Substitutions in a nanobody against a goby SAM domain-containing protein

The surface this nanobody covers is a patch of helices and neighbouring loops on a SAM domain-containing protein from the goby family, Gobiidae. It mixes aliphatic and aromatic side chains with charged ones and extends to the C-terminal end of the sequence shown. All structures and binding effects described here are computed predictions, not measurements.

Target sequence: NVHVALLSLEPKSLSPIDWSMSDVVSYFTAAGFPEQAAAFRTQEIDGKSLLLMQRSDVLTGLSIKLGPALKIYEHHVKALQKIHFEVEEL

Starting nanobody (VHH): QVQLQESGGGLVQAGGSLRLSCVASGRISSNALMVWFRQAPGKERKFVAAIRGGRTKYAESVKGRFTISRDNAKNTVHLQMNSLKPEDTAVYYCHSLHGRPPTLYWGKGTQVTVSS

Structure prediction before any mutation:
């Protein structure tokens, strides 16, 4: 419902469940990975996809260098998944 | 820009109480999601409690014993921990997810040790 979303400037949930591909790119850019953020758009990773990614998807599926991939997985993907699955019943 | 600093940990006997604080150095929205996690040695980080707006959520293992609260004027979140048990021993981490774009921040943790 695009019209309803435009009338609400704050998302109902801060978890990634409703993030667009652009939101995902913006997240990783702000997190300090501007060079790697484009890989998420190239693979069409939206919020729902981000919540389904496994370790190998990040380390090998995005064609990014291993160092940044490990940081992205351990500090961001896992944490966002834990927040969504353990917290976002709020 | 935002940095989170946990404090209030220490050594306490079972049945005792501690009050943890998480202070943000920058401005955070009153609608930001604030979460406490804990991590025992050799284990995965586990959810403890969360607050967003006026709503709270607790892990089953801490319900009735822990209370999360928020002081927006001081950019601080508290975790009041009562009836502590040895199994509550862990490093407690404060996380925040907020902003536009949403950004995840976390602190360095504070150690809580509960002796029998």
């Amino acid at each position: 419902n695009v019209h309803v979303a435009l009338l609400s400037l704050e998302p109902k949930s801060l978890s990634p469940i409703d993030w667009s591909m652009s939101d995902v790119v913006s997240y990783f850019t702000a997190a300090g990975f501007p060079e790697q953020a484009a890989a998420f758009r190239t693979q069409e990773i939206d919020g729902k996809s981000l919540l389904l990614m496994q370790r190998s998807d990040v380390l090998t599926g995005l064609s990014i260098k291993l160092g940044p991939a490990l940081k992205i997985y351990e500090h961001h993907v896992k944490a966002l998944q834990k927040i969504h699955f353990e917290v976002e019943e709020l | 820009q935002v940095q989170l600093q946990e404090s209030g940990g220490g050594l306490v006997q079972a049945g005792g109480s501690l009050r943890l604080s998480c202070v943000a150095s920058g401005r955070i929205s009153s609608n930001a999601l604030m979460v406490w996690f804990r991590q025992a040695p050799g284990k995965e980080r586990k959810f403890v409690a969360a607050i967003r707006g006026g709503r709270t959520k607790y892990a089953e293992s801490v319900k009735g014993r822990f209370t999360i609260s928020r002081d927006n004027a001081k950019n601080t979140v508290h975790l009041q921990m009562n009836s502590l048990k040895p199994e509550d021993t862990a490093v407690y981490y404060c996380h925040s997810l907020h902003g536009r774009p949403p950004t995840l921040y976390w602190g360095k943790g504070t150690q809580v040790t509960v002796s029998s």

Residues are numbered sequentially along each chain, not by an antibody scheme. Every substitution is in the binder, and each variant is made from and compared with the current lead, initially the starting nanobody.

1. Leu97Gln, within the binder's CDR3, is predicted to disfavor binding to the target. Leu97 rests against the target's Leu14 and Leu80, whereas the glutamine variant cannot be placed on the target with confidence. A polar amide is probably a poor partner for these leucines, since shielding it from water costs hydrogen bonds that they cannot replace.

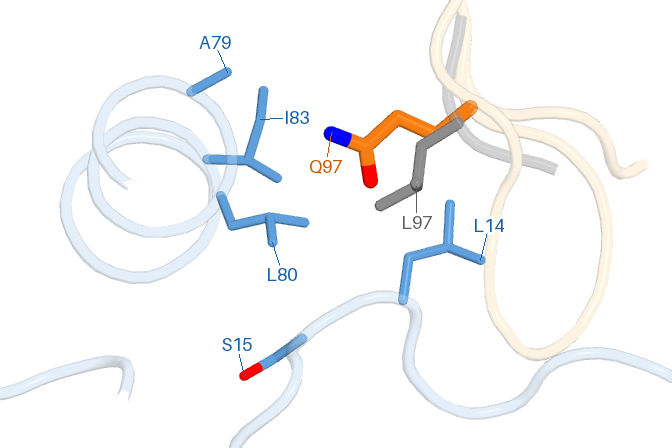
Leu97Gln near target Leu14, Leu80 and Ile83, with the old side chain gray, the new one orange and target residues blue. Dashes in these pictures mark polar contacts in a single prediction; only those that persist from model to model count as bonds in the text.

2. Under Lys57Tyr, predicted binding is worse. In CDR2, Lys57 hydrogen-bonds to the backbone of target Glu86, forms a salt bridge with Glu89 and lies against Leu90. The tyrosine variant has no reliable docked arrangement. Tyrosine can donate a hydrogen bond, but it lacks the positive charge and flexibility that seem to suit this acidic stretch.

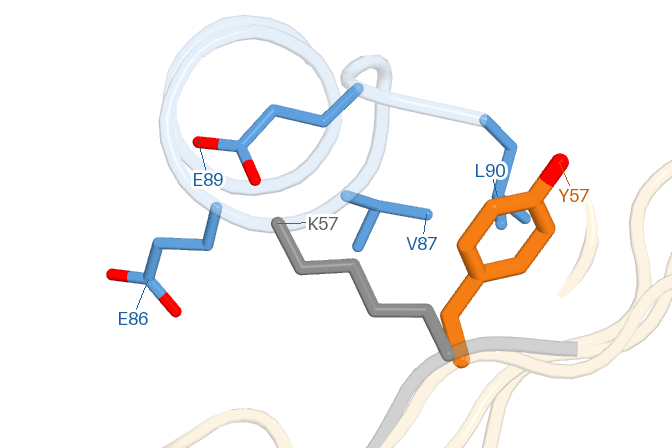
Lys57Tyr laid onto the earlier design's pose, beside target Glu86, Glu89 and Leu90.

3. Lys57Gln with Pro102Trp weakens modelled binding and leaves the placement uncertain. Glutamine cannot reproduce the lysine's salt bridge to target Glu89. In CDR3, Pro102 lies against target Trp19, and tryptophan replaces its compact, backbone-restraining ring with a much bulkier side chain. Either change could account for the loss.

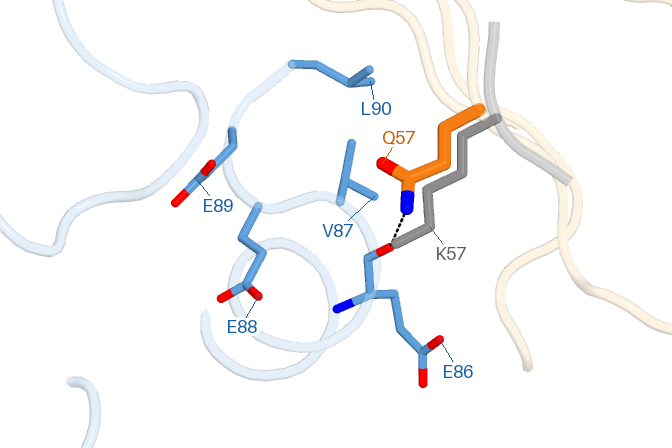
Lys57Gln beside target Glu86, Glu88, Glu89 and Leu90.

4. Leu33Pro together with Lys57Tyr is expected to disfavor binding. Leu33, in CDR1, contacts target Val87, and Lys57 engages the acidic stretch around it, but no dependable complex emerges once both are replaced. Proline might distort CDR1. Because Lys57Tyr is already unfavorable alone, however, this variant says little about the proline.

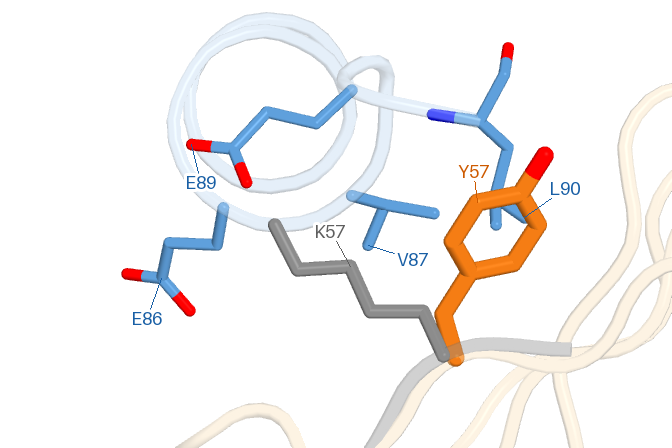
Lys57Tyr laid onto the earlier design's pose, near target Glu86, Val87 and Glu89.

5. Under Ser30Pro and His98Phe, predicted binding is essentially unaffected. Position 30 in CDR1 has no lasting contact with the target as either residue. In CDR3, His98 grazes target Leu14 and Phe98 grazes Ser13 instead, while the binder's Leu97 loses its packing against Leu14. With no clear gain, the starting nanobody remains the current lead.

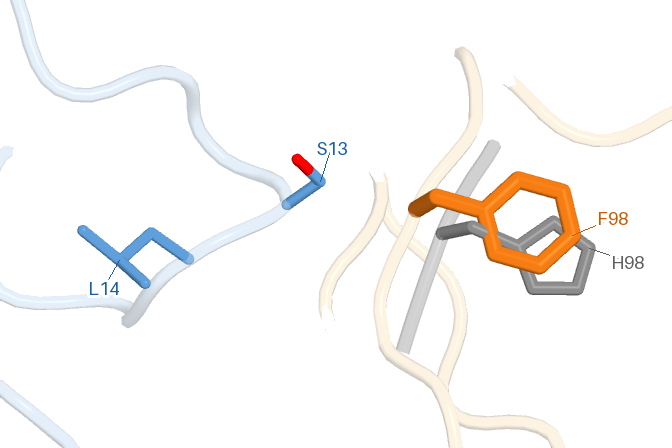
His98Phe beside target Ser13 and Leu14.

6. Leu104Trp is predicted to weaken binding. Leu104, in CDR3, sits against the ring of target Tyr27, and with tryptophan the model finds no convincing fit. Both side chains are hydrophobic, so the likely difficulty is shape: a broad, rigid indole may not fit where a branched leucine does.

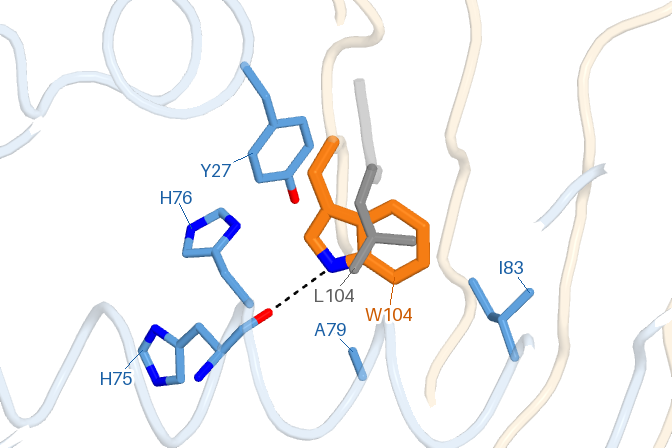
Leu104Trp among target Tyr27, His75, His76 and Ala79.

7. Arg100Tyr with Leu104Asp, both in CDR3, disfavors binding in the model. Arg100 only brushes target Leu9, while Leu104 packs against Tyr27, and the variant's position on the target is unresolved. A short, charged aspartate in place of that nonpolar contact is a plausible cause, although the tyrosine's share cannot be separated.

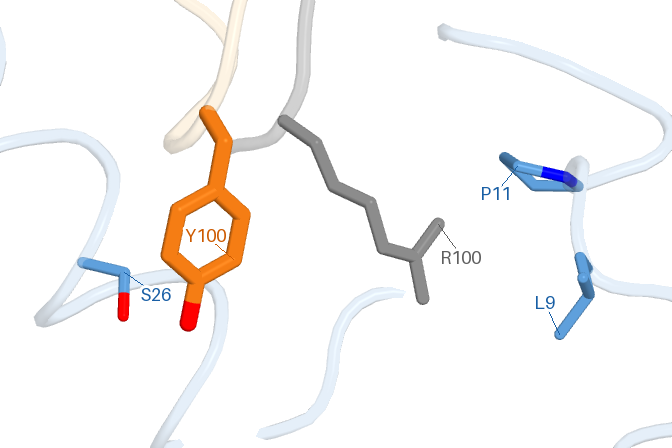
Arg100Tyr laid onto the earlier design's pose, near target Leu9, Pro11 and Ser26.

8. Under Leu104Phe, computed binding is worse. Phenylalanine might seem a natural partner for target Tyr27, yet exchanging the leucine for it yields no trustworthy complex. As with tryptophan, the result suggests that hydrophobicity alone is insufficient and that a flat ring has the wrong shape for this spot.

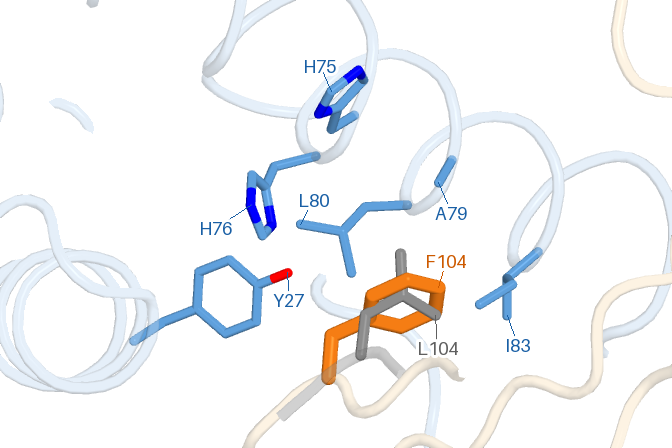
Leu104Phe among target Tyr27, His76, Ala79 and Leu80.

9. Leu97Asp combined with Leu104Thr weakens predicted binding. The two leucines supply nonpolar contact with target Leu14 and Leu80, and with Tyr27, respectively. Their replacements are smaller and more polar, and the binder no longer docks reliably. Lost hydrophobic packing is a reasonable explanation, but it cannot be assigned to one position.

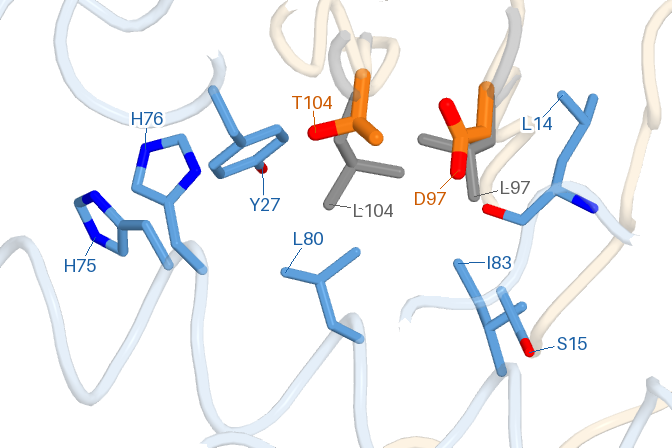
Leu97Asp and Leu104Thr laid onto the earlier design's pose, near target Leu14, Tyr27 and Leu80.

10. Leu33Ile, in CDR1, has a roughly neutral influence on predicted binding. Leucine packs against target Val87, while isoleucine packs against Leu14. One nonpolar contact is apparently traded for a comparable one, so this position seems to tolerate a change in branching. The current lead keeps Leu33.

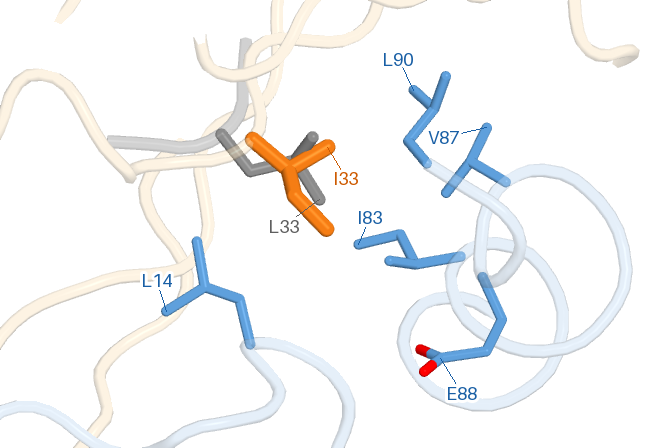
Leu33Ile near target Leu14, Val87 and Leu90.

11. Under Leu104Lys, binding is expected to be worse. No well-defined complex replaces the one in which leucine meets target Tyr27. Lysine has a long hydrocarbon stem, but it is unbranched and ends in a charge. Together with the earlier variants, this suggests that the position needs both leucine's shape and its nonpolar character.

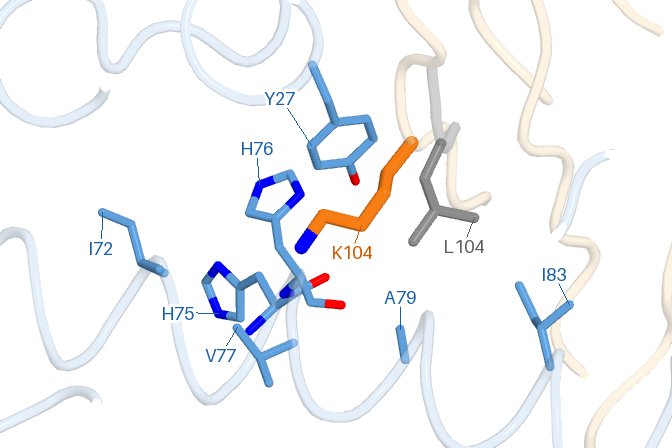
Leu104Lys laid onto the earlier design's pose, near target Tyr27, His75 and His76.

12. Arg100Leu with Thr103Val improves predicted binding. Thr103 in CDR3 only skims target Tyr27 and Ala30, whereas Val103 packs against both and against Ala31. Valine swaps threonine's hydroxyl for a methyl, which plausibly suits this nonpolar helix face. Position 100 stays peripheral, shifting its light touch from target Leu9 to Glu10. The binder's Leu104 now meets Tyr27 through a backbone hydrogen bond instead of packing, and its Arg55 loses contact with target Leu90. Valine offers the clearer explanation, but neither substitution is tested alone. Both are carried forward in the current lead.

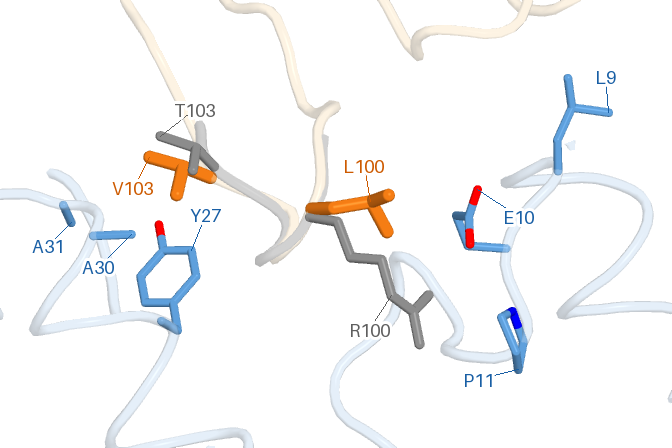
Thr103Val and Arg100Leu with target Leu9, Glu10, Tyr27, Ala30 and Ala31.

13. Arg52Lys, within CDR2, is predicted to disfavor binding. Arg52 packs against target Leu90 and hydrogen-bonds to its backbone. Lysine packs against Leu14 and Leu90, and the binder's Arg55 regains contact with Leu90, but the hydrogen bond is gone. Since the charge is retained, the reach and hydrogen-bonding geometry of arginine's guanidinium group probably matter.

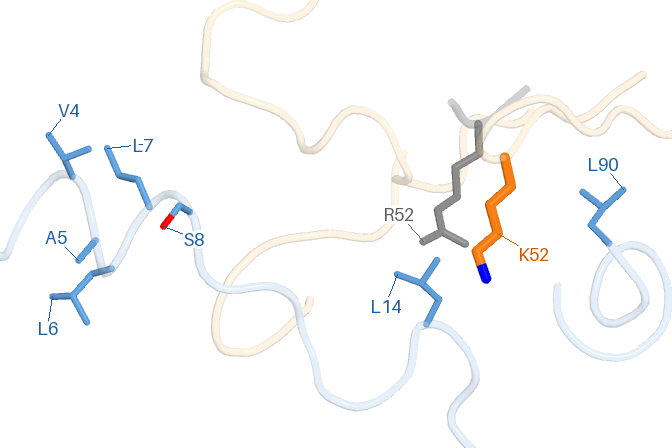
Arg52Lys near target Leu7, Leu14 and Leu90.

14. Under Arg52Ile, modelled binding is far worse. Isoleucine has neither arginine's length nor a side-chain donor for the backbone of target Leu90, and the variant cannot be positioned with any certainty. The nearby target leucines apparently do not make a purely hydrophobic residue sufficient here.

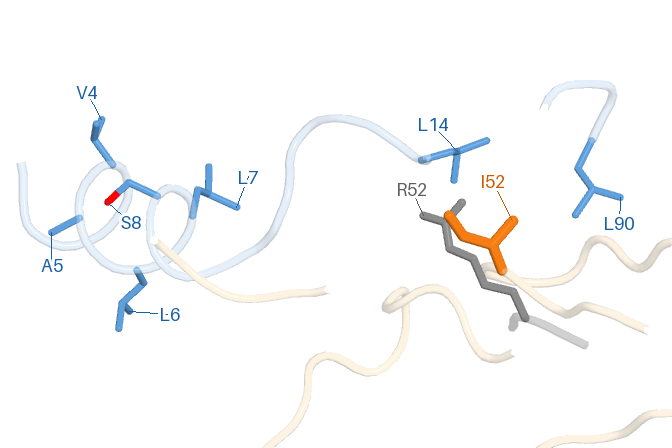
Arg52Ile near target Leu7, Leu14 and Leu90.

15. Gly53Arg improves computed binding. Gly53 in CDR2 makes no persistent contact, and arginine reaches just far enough to brush target Pro11. So light a contact hardly explains the gain; a less flexible loop or added positive charge near an acidic target might contribute. Arg53 joins the current lead.

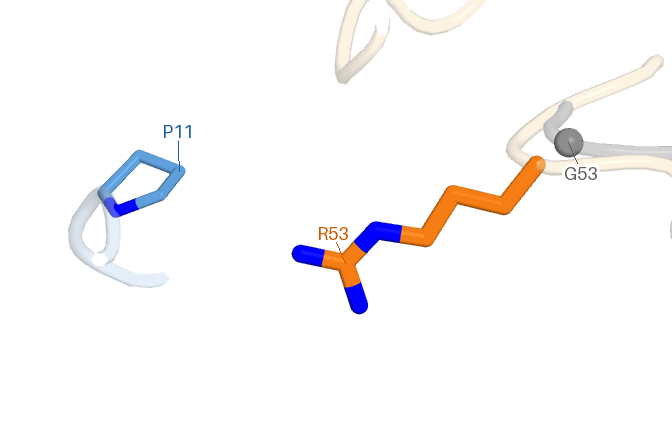
Gly53Arg beside target Pro11.

16. Met34Asp in CDR1, with His98Phe in CDR3, is predicted to favor binding by a large margin. Neither position holds a steady contact with the target before or after, so the contacts do not explain the result. His98Phe makes little difference alongside Ser30Pro, but that earlier background differs, so Asp34 cannot simply take the credit. Position 34 usually faces a nanobody's core, where aspartate could compromise folding. Both substitutions pass into the current lead.

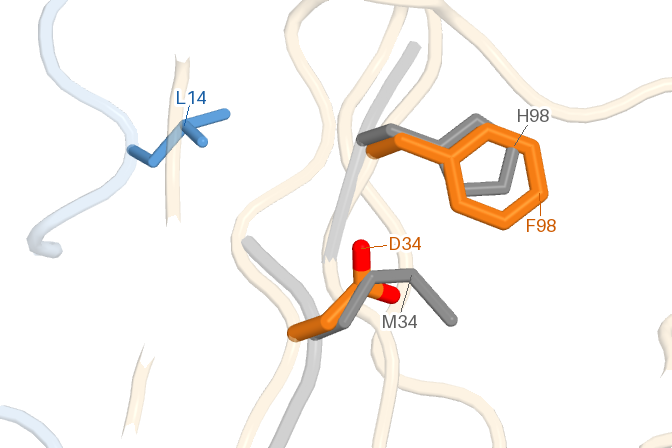
His98Phe and Met34Asp, with target Leu14.

17. Under Leu97Ala, predicted binding is much worse. Leu97 still bridges target Leu14 and Leu80, and trimming it to a methyl group leaves no credible docked structure. Alanine is nonpolar but presumably too short to fill the space. With the glutamine and aspartate variants, this points to a need for both bulk and hydrophobicity.

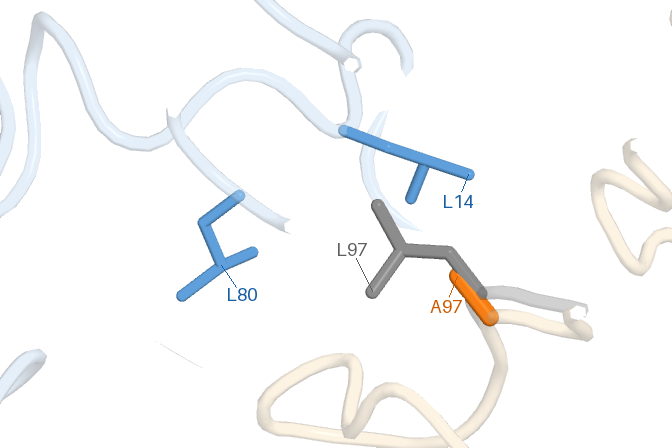
Leu97Ala beside target Leu14 and Leu80.

18. Leu104Phe greatly weakens predicted binding. In the current lead, Leu104 hydrogen-bonds through its backbone to target Tyr27 and nestles against Ala79, Leu80 and Ile83. With phenylalanine, the placement again becomes unreliable. The ring may be too large for this helical surface, and the substitutions gained since variant 8 do not make it acceptable.

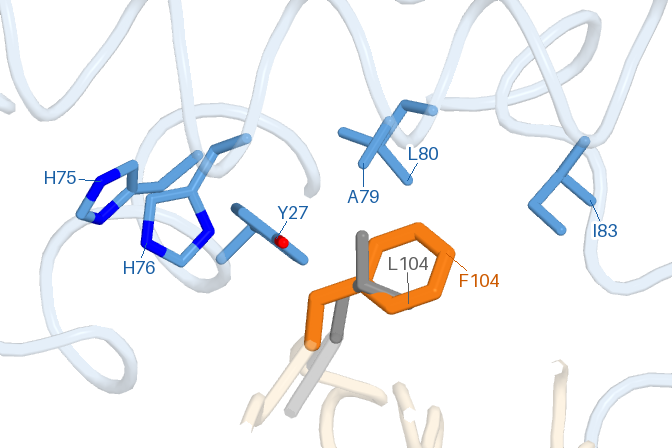
Leu104Phe among target Tyr27, Ala79, Leu80 and Ile83.

19. Arg52His with Val103Ile is expected to disfavor binding strongly. Arg52 packs against target Leu14 and Leu90 and hydrogen-bonds to the Leu90 backbone, whereas the shorter histidine only grazes the two. Ile103 keeps valine's contacts with target Tyr27, Ala30 and Ala31. Elsewhere, the binder's Leu33 loses its packing against Leu90, and its Trp106 loses a hydrogen bond to the backbone of target His75. Histidine is the likelier cause, given the other results at position 52, though isoleucine may contribute.

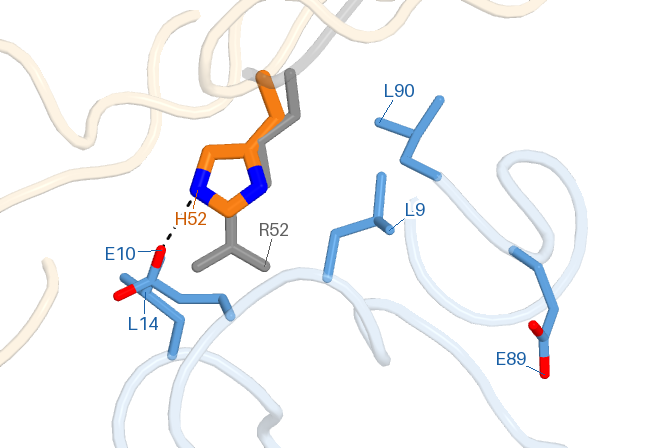
Arg52His near target Leu9, Leu14, Glu89 and Leu90.

The best design overall is variant 16, carrying Met34Asp, Gly53Arg, His98Phe, Arg100Leu and Thr103Val. Its predicted binding is far better than that of the starting nanobody, and its interface is modelled with confidence.

Final nanobody: QVQLQESGGGLVQAGGSLRLSCVASGRISSNALDVWFRQAPGKERKFVAAIRRGRTKYAESVKGRFTISRDNAKNTVHLQMNSLKPEDTAVYYCHSLFGLPPVLYWGKGTQVTVSS

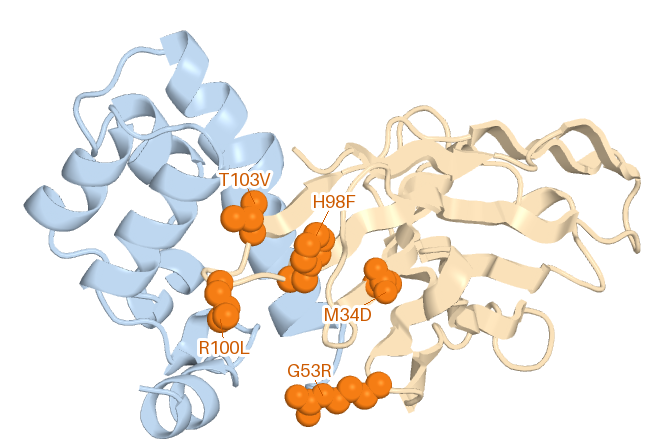
The whole final complex, with the target pale blue, the binder pale orange and side chains that differ from the start as orange spheres.

The predictions favor a closely fitted, nonpolar CDR3 against this target. Binder Leu97 spans target Leu14 and Leu80, while Leu104 fits against Ala79, Leu80 and Ile83 and hydrogen-bonds through its backbone to Tyr27. Val103, gained together with Leu100, covers target Tyr27, Ala30 and Ala31. Beside them, binder Pro101 meets Ser26 and Ala30, and Pro102 meets Leu14 and Trp19.

At the target's C-terminal end, the predictions favor long, basic CDR2 side chains. Arg52 combines packing with a hydrogen bond to the Leu90 backbone. Lys57 bonds to the Glu86 backbone and pairs with a glutamate, Glu88 in the final model. The binder's framework also contributes, although these residues are never varied: Phe37, Phe47 and Trp106 lie against the target between His75 and Val87, and Glu44 pairs with target Lys82. Arg53 and the Asp34 and Phe98 pair are favored too, for reasons their contacts leave unclear.

On these predictions, the changes to avoid are smaller or polar residues at binder position 97, aromatic or charged residues at 104, loss of the lysine at 57, and replacement of Arg52, even by lysine.